# Tuning an antibody against a bacterial hydroperoxide reductase

The target was a bacterial hydroperoxide reductase: MSLTVFRGTAKLMEGMAVECQSGDHRFVLDEPKELGGSDTGMNPIAATLCALGACQAIVASCYAKAKGIELEEYWVEVEGDLDVRGFQGDKTVKPGIQAIRCKSHVKAKNSRAEIEEFVKFVEETCPVGDTIKNSASISSEIVIEG

The starting antibody Fv, numbered sequentially along each chain, was: VH: QVQLVQSGAEVKKPGSSVKVSCKASGYTSDYYYIHWVRQAPGQGLEWIGYIVPSSGYTEYNQKFKDKATITADESTNTAYMELSSLRSEDTAVYYCARGVLPLVYWGQGTLVTVSS VL: DIQMTQSPSTLSASVGDRVTITCSASSSVNFLHWYQQKPGKAPKLLIYTITRLESGVPARFSGSGSGTEFTLTISSLQPDDFATYYCHQSTGGRHTFGQGTKVEVK

Here is the predicted structure of the unmutated complex.
Amino acid sequence: MSLTVFRGTAKLMEGMAVECQSGDHRFVLDEPKELGGSDTGMNPIAATLCALGACQAIVASCYAKAKGIELEEYWVEVEGDLDVRGFQGDKTVKPGIQAIRCKSHVKAKNSRAEIEEFVKFVEETCPVGDTIKNSASISSEIVIEG
Amino acid sequence: QVQLVQSGAEVKKPGSSVKVSCKASGYTSDYYYIHWVRQAPGQGLEWIGYIVPSSGYTEYNQKFKDKATITADESTNTAYMELSSLRSEDTAVYYCARGVLPLVYWGQGTLVTVSS
Amino acid sequence: DIQMTQSPSTLSASVGDRVTITCSASSSVNFLHWYQQKPGKAPKLLIYTITRLESGVPARFSGSGSGTEFTLTISSLQPDDFATYYCHQSTGGRHTFGQGTKVEVK
């Protein structure tokens, strides 16, 4: 239909550090020393959880007025359960996050019921949240650099 | 900087139990396990097992499955290993170590001596 | 579980010597590490993930290998390097140490 293409690049640097870029914005992902990295940035699992929380906070910012919410503060704690043995080579262990929990912290001049309904709306509308719950297809192409 | 400080040396009689503690400080990451490693006098290193403090999940070397019980208290950043039914063969230095792939940070070791 | 066998068990060497320690695995290993231990002290991580030097480790230490065969090399042995060395694999969340290699004064 009317699809917009969102783009990012991720380039391995020294060690495990990866420079991520979208347009003019850059950040580094890495691993802690315990996972063999240099601890120069958060790891990709943490970045995924942060992206989910950020998406929810952005949706809340976009829709608060339209939903009659006098929003003063919105932030999200996000946790994910992952068994690193899948990454470590145990082929019987799923390598991805198995469960995700969100705790939304809201300060607003509304009733508890209005705030709860708003949070439900935010979670249902979140593009990152929907992508995680209903997984998108992933295809790949290999370009060998000479 | 990350530090692991273990409880002091223990002298125990056969048949008793001992609980060794490992308190961690200087955390910079949530992605870690606490391992226990044994070294009998004049011998090499033997992996006992680990705990994931955030979940309580444990894995053990089969050799130690009926000997060691690993626990943790995330609120105090402390891991514990209890050795049961002690025998003279359990005399060793017991280390805690923090890591997932490599064991990056090590405690100073706790000597457990089992003698009558 | 993957068994790790180090060779040699004991090595006599002089300051300035090139020292090579090998570690053989019973099956393919994805993550292999090297530790140094001096008497009465905890092991100290030297090399992780086969080739990477831990912070503060002198450049005379190096690691190499793949699959089932791995090597720790000390290019020019120093007095501080007389110690016992262990390899360690952590593939699949299961952990195995080699039996150790003692490097002692000739």
């Amino acid at each position: 239909m009317s699809l917009t293409v969102f783009r990012g690049t991720a380039k391995l640097m020294e060690g495990m550090a990866v420079e991520c870029q979208s347009g003019d914005h850059r950040f580094v992902l890495d691993e802690p020393k315990e996972l063999g990295g240099s601890d120069t940035g958060m790891n990709p699992i943490a970045a995924t959880l942060c992206a989910l929380g950020a998406c929810q906070a952005i949706v809340a910012s976009c829709y608060a007025k339209a939903k009659g919410i006098e929003l003063e503060e919105y932030w999200v704690e996000v946790e994910g359960d992952l068994d690193v043995r899948g990454f470590q080579g145990d082929k019987t262990v799923k390598p991805g996050i198995q469960a995700i929990r969100c705790k939304s912290h809201v300060k607003a001049k509304n009733s508890r019921a209005e705030i709860e309904e708003f949070v439900k709306f935010v979670e249902e509308t979140c593009p990152v949240g929907d992508t995680i719950k209903n997984s998108a297809s992933i295809s790949s192409e290999i370009v060998i650099e000479g | 900087q990350v530090q692991l400080v273990q409880s002091g040396a223990e002298v125990k009689k056969p048949g008793s139990s001992v609980k060794v503690s490992c308190k961690a400080s200087g955390y910079t990451s949530d992605y870690y396990y606490i391992h226990w490693v044994r070294q009998a006098p004049g011998q090499g290193l033997e992996w006992i097992g680990y705990i994931v403090p955030s979940s309580g999940y444990t894995e053990y070397n089969q050799k130690f499955k009926d000997k060691a019980t690993i626990t943790a208290d995330e609120s105090t950043n402390t891991a514990y290993m209890e050795l049961s039914s002690l025998r003279s063969e359990d005399t060793a230095v017991y280390y805690c170590a923090r890591g997932v792939l490599p064991l990056v940070y090590w405690g100073q070791g706790t000597l457990v001596t089992v003698s009558s | 579980d993957i068994q790790m066998t180090q060779s040699p068990s004991t090595l006599s060497a002089s300051v300035g010597d090139r020292v090579t320690i090998t570690c053989s695995a019973s099956s393919s290993v994805n993550f292999l590490h090297w530790y140094q231990q001096k008497p009465g002290k905890a092991p100290k991580l030297l090399i992780y993930t086969i080739t990477r030097l831990e912070s503060g480790v002198p450049a005379r230490f190096s690691g190499s290998g793949s699959g089932t065969e791995f090597t720790l090399t000390i290019s020019s042995l120093q007095p501080d390097d007389f110690a016992t060395y262990y390899c360690h694999q952590s593939t699949g969340g299961r952990h195995t140490f080699g039996q150790g290699t003692k490097v002692e004064v000739k």

Every structure and binding outcome described here was predicted by computation, not measured.

## CDR-H3 and its neighbours

The first mutant combined heavy-chain Y32->S, V100->A and L101->Y. V100 and L101 both made backbone hydrogen bonds with target E34 and lay against target L35, while Y32 only grazed E34. This variant was predicted to bind less tightly than the starting design, which remained the baseline. It had no reliable pose, so the cause is uncertain, though alanine may have supplied too little hydrophobic surface.

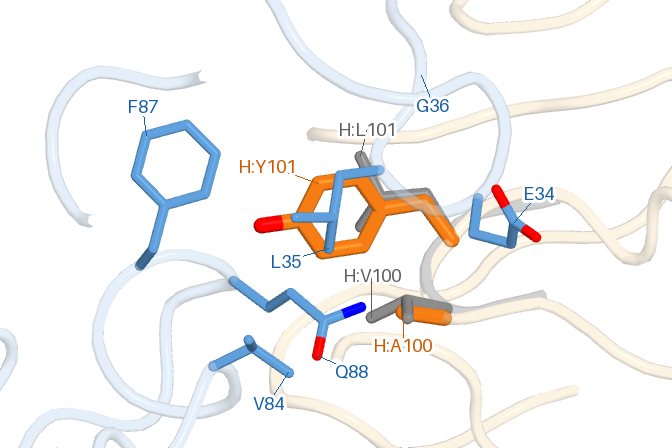
Heavy-chain L101->Y and V100->A near target E34, L35 and Q88, with old side chains in gray, new ones in orange and target residues in blue. Here and below, any dashes link polar atoms that lie close in one sampled model; the text counts only contacts that most of the models share.

Next came heavy-chain V100->I and L101->Y with light-chain G92->D. Besides holding target E34, V100 touched target V84 and L101 touched target Q88, whose backbone bonded to that of G92. Predicted affinity declined. The complex could not be modelled with confidence, and the tyrosine shared with the first mutant was only a suspect.

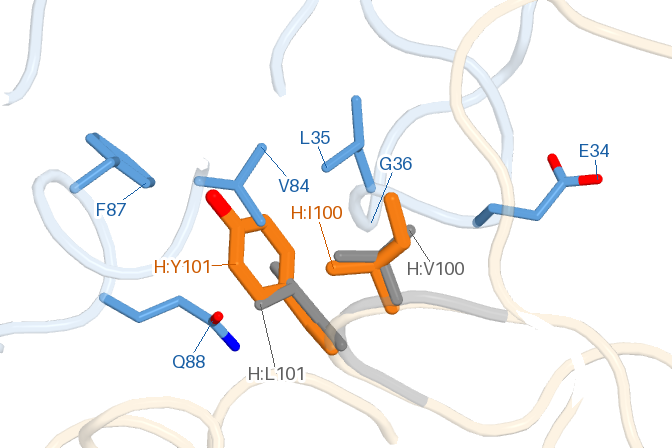
Heavy-chain L101->Y and V100->I beside target E34, L35, V84 and Q88.

Heavy-chain P102->I was paired with light-chain F31->L. The proline had brushed target K33, E34 and G36, and the phenylalanine had rested on target F87 and Q88. Carrying both mutations, the antibody formed a weaker predicted interaction. Its new contacts were unresolved, but losing an aromatic ring beside target F87 may have hurt.

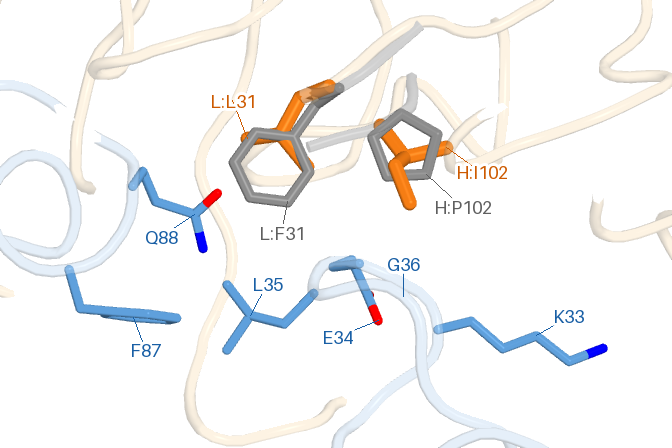
Heavy-chain P102->I and light-chain F31->L with target K33, E34, F87 and Q88.

Heavy-chain P102->Q changed the same loosely engaged proline, this time alongside heavy-chain D30->Y, at a position with no stable target contact. Bearing these substitutions, the antibody was predicted to bind more strongly, and it became the baseline. Q102 hydrogen-bonded to the backbone of target K33, which proline's side chain cannot do. Heavy-chain V104 also gained contact with target E34, while light-chain R52 left target G15. Since Y30 had no steady partner yet, the glutamine was the more visible explanation, although neither mutation was tested alone.

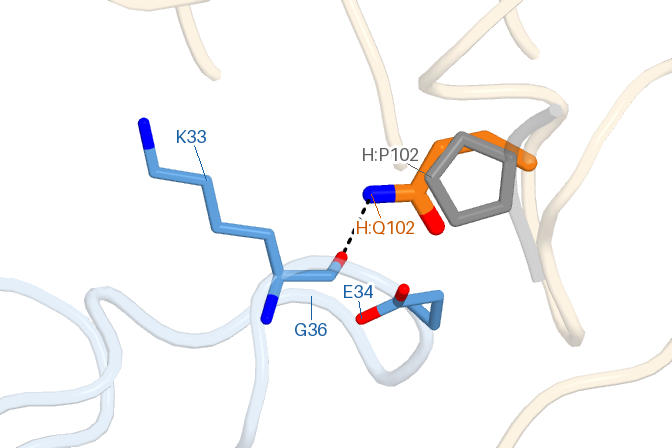
Heavy-chain P102->Q next to target K33, E34 and G36.

## Around the target's E34 loop

Heavy-chain Y31->K, R98->K and Y105->K introduced three lysines. Y31 had lain against target P32, L35 and N43, hydrogen-bonding to the last. R98 had formed a salt bridge with target E34, and Y105 had skimmed target K33 and E34. This mutant was expected to bind far less avidly than the baseline. No dependable pose emerged. Lysine plausibly replaced neither tyrosine's flat surface nor arginine's bonding geometry.

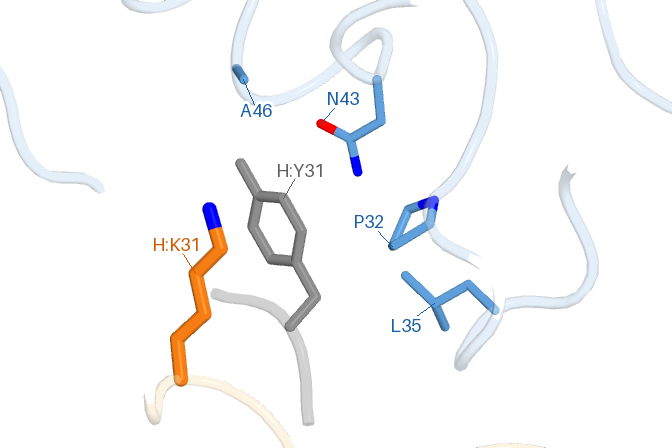
Heavy-chain Y31->K, laid onto the earlier design's pose, with target P32, L35, N43 and A46.

Heavy-chain Y32->N came with light-chain Y48->L and T51->S. In the baseline, Y32 leaned on target E34, the framework residue Y48 met target G36, and T51 had no lasting contact. The variant was predicted to bind more tightly, and all three mutations were carried forward.

L48 still met target G36, while N32 and S51 made no steady contacts. The gains appeared nearby in the heavy chain: Y30 settled against target P32 and hydrogen-bonded to the backbone of target N43, and Y31 picked up contact with target E34 as V104 lost it. Removing one or both bulky rings may have let CDR-H1 seat better.

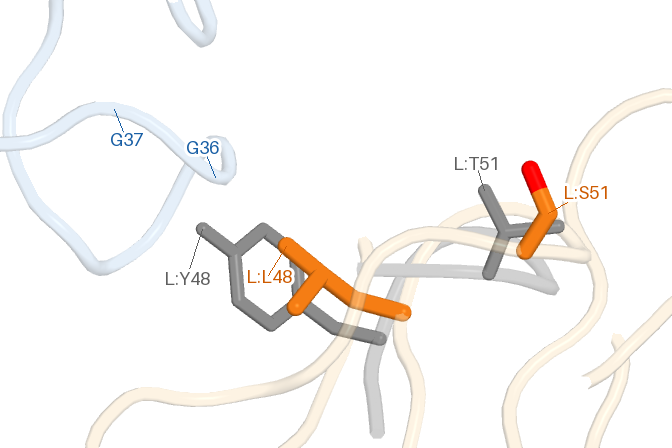
Light-chain Y48->L and T51->S by target G36 and G37.

The following mutant made heavy-chain Y30->L and L101->W. Y30 had covered target P32, N43 and A46, and the L101 side chain had touched target L35, F87 and Q88. Computed affinity fell below the baseline. W101 kept leucine's contacts and even reached target M16, but L30 had no stable partner, and heavy-chain Y31 slipped off target E34. The losses in CDR-H1 probably outweighed anything the tryptophan added.

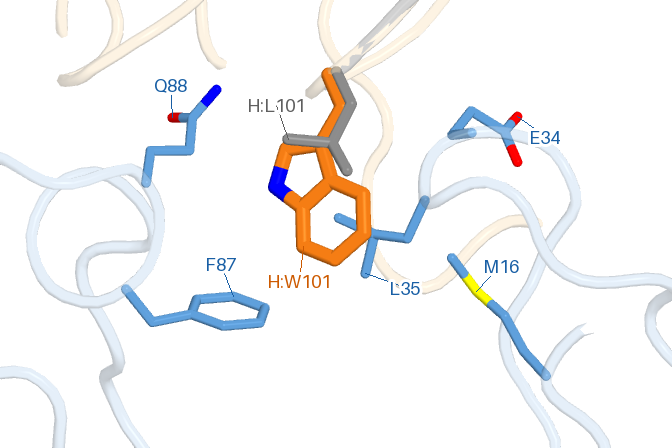
Heavy-chain L101->W among target M16, E34, L35, F87 and Q88.

Heavy-chain R98->S, V100->K and L101->R altered three residues that held target E34, the first by a salt bridge and the others through their backbones. With these mutations, the modelled interaction was far weaker than the baseline's. There was no trustworthy pose, but the chemistry suggests two problems: serine cannot form the salt bridge, and the new positive charges would face hydrophobic target L35, V84 and F87.

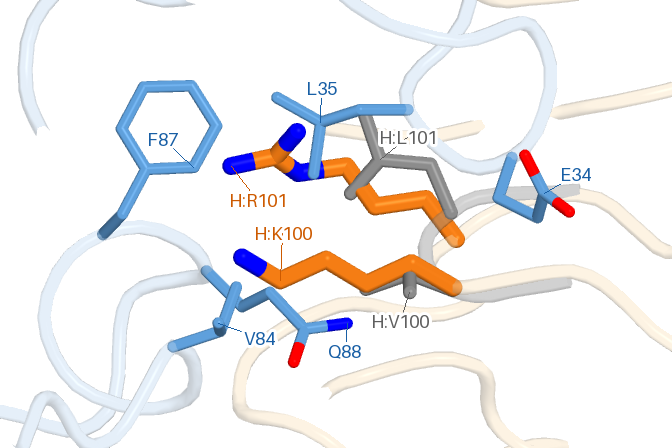
Heavy-chain L101->R and V100->K, laid onto the earlier design's pose, with target E34, L35, V84 and F87.

## CDR-H1 and the light-chain edge

Heavy-chain Y31->H and Y105->H were combined with light-chain T91->S. By now Y31 hydrogen-bonded to target E31 and N43 and nestled among target P32, E34, L35 and V84. Y105 only brushed target K33 and E34, as T91 did target Q88. The antibody bearing these substitutions was predicted to bind much less strongly. H31 held none of the tyrosine's contacts, while H105 and S91 stayed marginal. Histidine was probably too short and polar to fill the site at position 31.

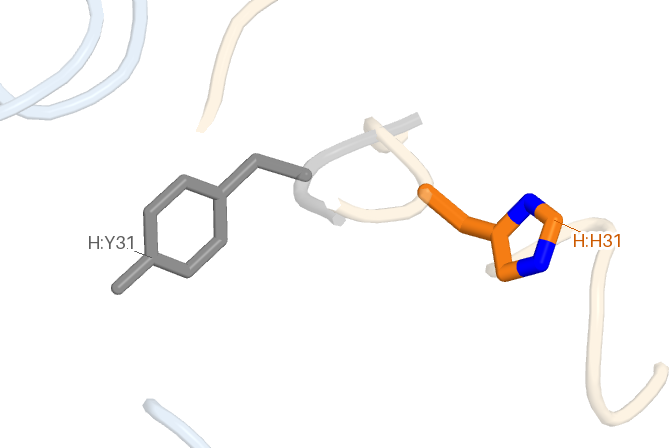
Heavy-chain Y31->H, with the old binder laid onto the new pose and no target residue close enough to draw.

Heavy-chain S29->W, Y30->R and Y31->W rewrote a stretch of CDR-H1. S29 had lightly touched target P32 and E34, and both tyrosines had engaged target P32 and N43. The mutant was expected to bind less avidly. None of the new residues found a steady contact, suggesting that bulk or aromatic character alone could not substitute for tyrosine's shape and hydroxyl group.

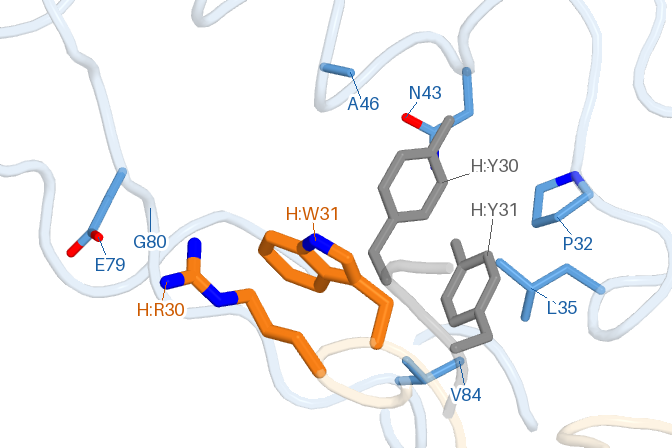
Heavy-chain Y31->W and Y30->R with target residues including P32, L35, N43 and A46.

Heavy-chain Y105->T, at the fringe of target K33 and E34, was joined by light-chain R52->K. The arginine had lain against target G15 and hydrogen-bonded to the backbone of target G36. Binding was predicted to be less tight than the baseline's. K52 kept the hydrogen bond but lost G15, and T105 made no consistent contact. Either smaller side chain could have cost useful surface.

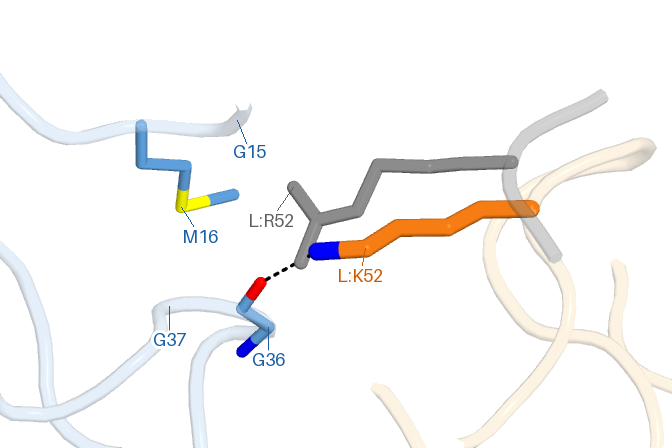
Light-chain R52->K near target G15, M16, G36 and G37.

Heavy-chain Y30->D and light-chain L48->Y restored two starting residues, accompanied by heavy-chain V104->A. Y30 had engaged target P32, N43 and A46, L48 had met target G36, and V104 had rested on target K33. Predicted affinity dropped. Y48 still reached G36, but D30 and A104 had no stable partners. This fitted a useful role for Y30 without isolating it.

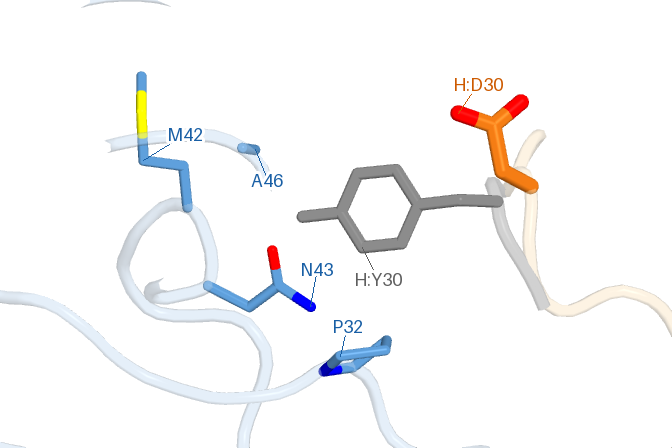
Heavy-chain Y30->D beside target P32, M42, N43 and A46.

## Toward target R85 and Q88

Another mutant carried heavy-chain Y27->S, G99->H and V100->M. Y27 had grazed target P32, E34 and D39, G99 had just reached E34, and V100 had bridged target E34 and L35 to V84 and Q88. The computed interaction was far weaker than the baseline's. The antibody could not be placed reliably, so crowding by the larger CDR-H3 side chains is only a guess.

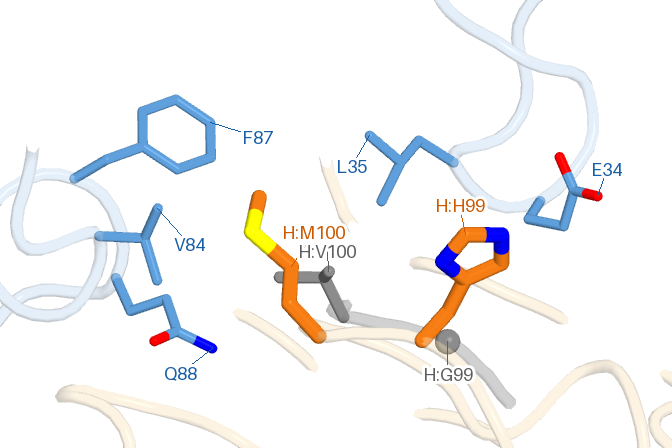
Heavy-chain V100->M and G99->H with target E34, L35, V84 and Q88.

Heavy-chain Y105->G was tried with light-chain L48->V and G92->Q. Y105 had skirted target K33 and E34, L48 had touched target G36, and G92 had shared a backbone hydrogen bond with target Q88. With these substitutions, the antibody was predicted to bind far less strongly. Yet V48 kept its contact, and Q92 retained the backbone bond, touched target G89 and D90, and hydrogen-bonded to the G89 backbone. Meanwhile, heavy-chain Y30 lost its hold on target N43. The antibody may have shifted, gaining at one edge at the expense of another.

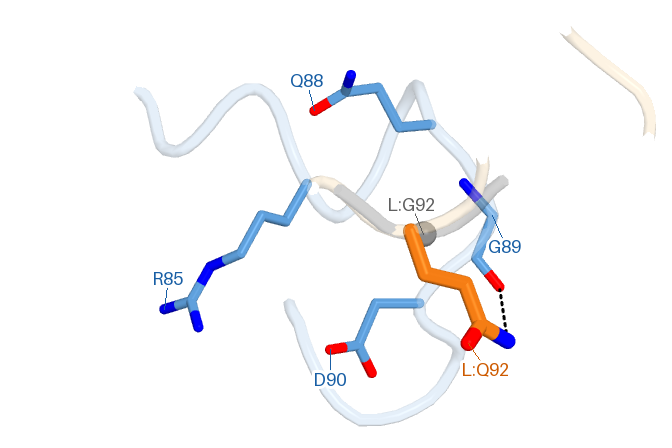
Light-chain G92->Q alongside target R85, Q88, G89 and D90.

Heavy-chain L101->V and Y105->D came with light-chain G93->H. L101 had nestled against target L35, F87 and Q88. Y105 had made glancing contact with target K33 and E34, and G93 with target R85 and Q88. This mutant was expected to bind much less avidly. No convincing pose was found, but valine may have been too short, or replacing the glycine may have strained CDR-L3.

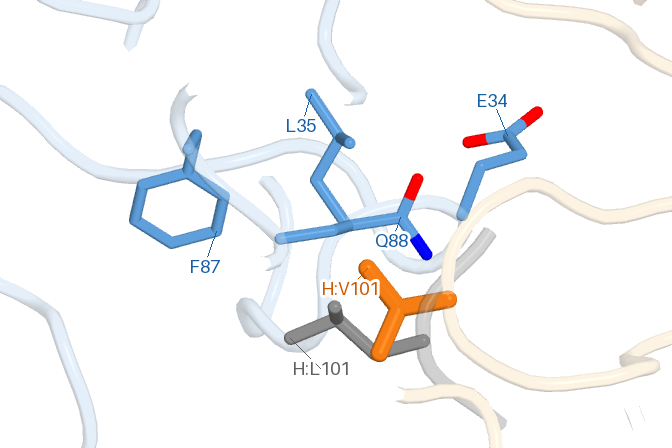
Heavy-chain L101->V near target E34, L35, F87 and Q88.

In CDR-H2, heavy-chain V52->I, P53->A and Y57->D were made together. Only Y57 had engaged the target steadily, lying against R85 and hydrogen-bonding to it. The variant was predicted to bind more tightly and became the baseline. None of the new side chains made a stable contact. However, heavy-chain E59 recovered the salt bridge with target R85 seen in the starting design, and heavy-chain Y105 settled onto target K33. A smaller, acidic residue at position 57 may have helped R85 pair with E59, though the other two mutations could also have reshaped the loop.

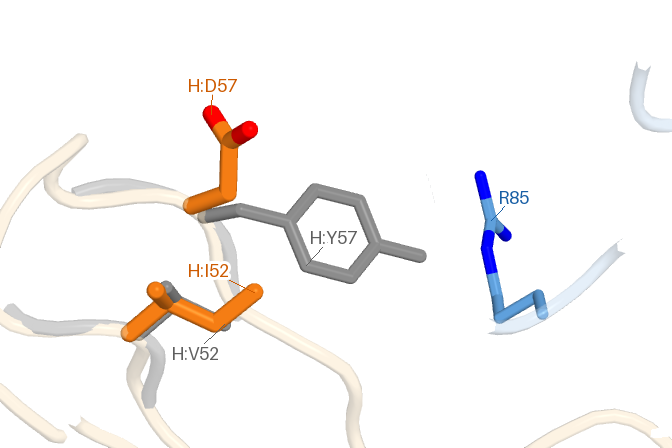
Heavy-chain Y57->D and V52->I with target R85.

## The whole interface

That mutant was the best design overall, carrying heavy-chain D30->Y, Y32->N, V52->I, P53->A, Y57->D and P102->Q, plus light-chain Y48->L and T51->S. Its predicted binding was far better than the starting design's, and its interface was modelled with moderate confidence.

Its sequence was: VH: QVQLVQSGAEVKKPGSSVKVSCKASGYTSYYNYIHWVRQAPGQGLEWIGYIIASSGDTEYNQKFKDKATITADESTNTAYMELSSLRSEDTAVYYCARGVLQLVYWGQGTLVTVSS VL: DIQMTQSPSTLSASVGDRVTITCSASSSVNFLHWYQQKPGKAPKLLILTISRLESGVPARFSGSGSGTEFTLTISSLQPDDFATYYCHQSTGGRHTFGQGTKVEVK

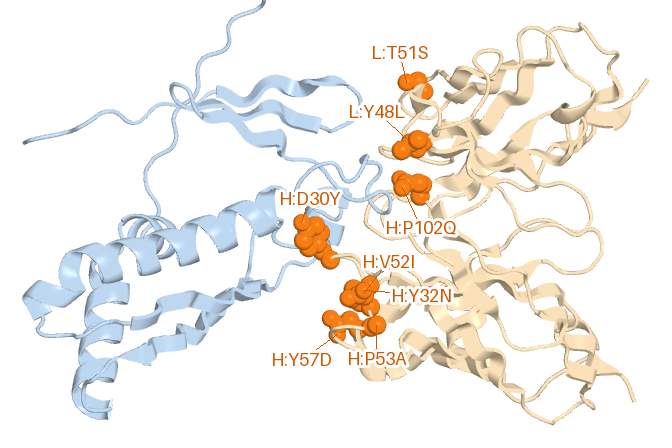
The final complex, with the target in pale blue, the antibody in pale orange and side chains that differ from the start as orange spheres.

Because mutations always came in groups, the preferences at single positions are inferences. In heavy-chain CDR-H3, the predictions favored R98 to pair with target E34, and the aliphatic V100 and L101 to cover target L35, V84 and F87 while their backbones held E34. Beside them, Q102 offered a polar side chain to the target's backbone, and V104 and Y105 lay against target K33. In CDR-H1, they favored tyrosines at 30 and 31, combining ring contacts with hydrogen bonds around target P32 and N43.

At the edges, the predictions favored acidic heavy-chain E59 opposite target R85. On the light chain, they favored aromatic F31 and small G92 at target Q88, with leucine at 48 and arginine at 52 by target G36.

They disfavored mutants that put positive charges on the target's hydrophobic patch, resized heavy-chain V100 or L101, or gave up heavy-chain Y30, Y31, R98 or Y105. Extra contacts at the rim did not improve predicted binding when the CDR-H1 hold on target N43 loosened.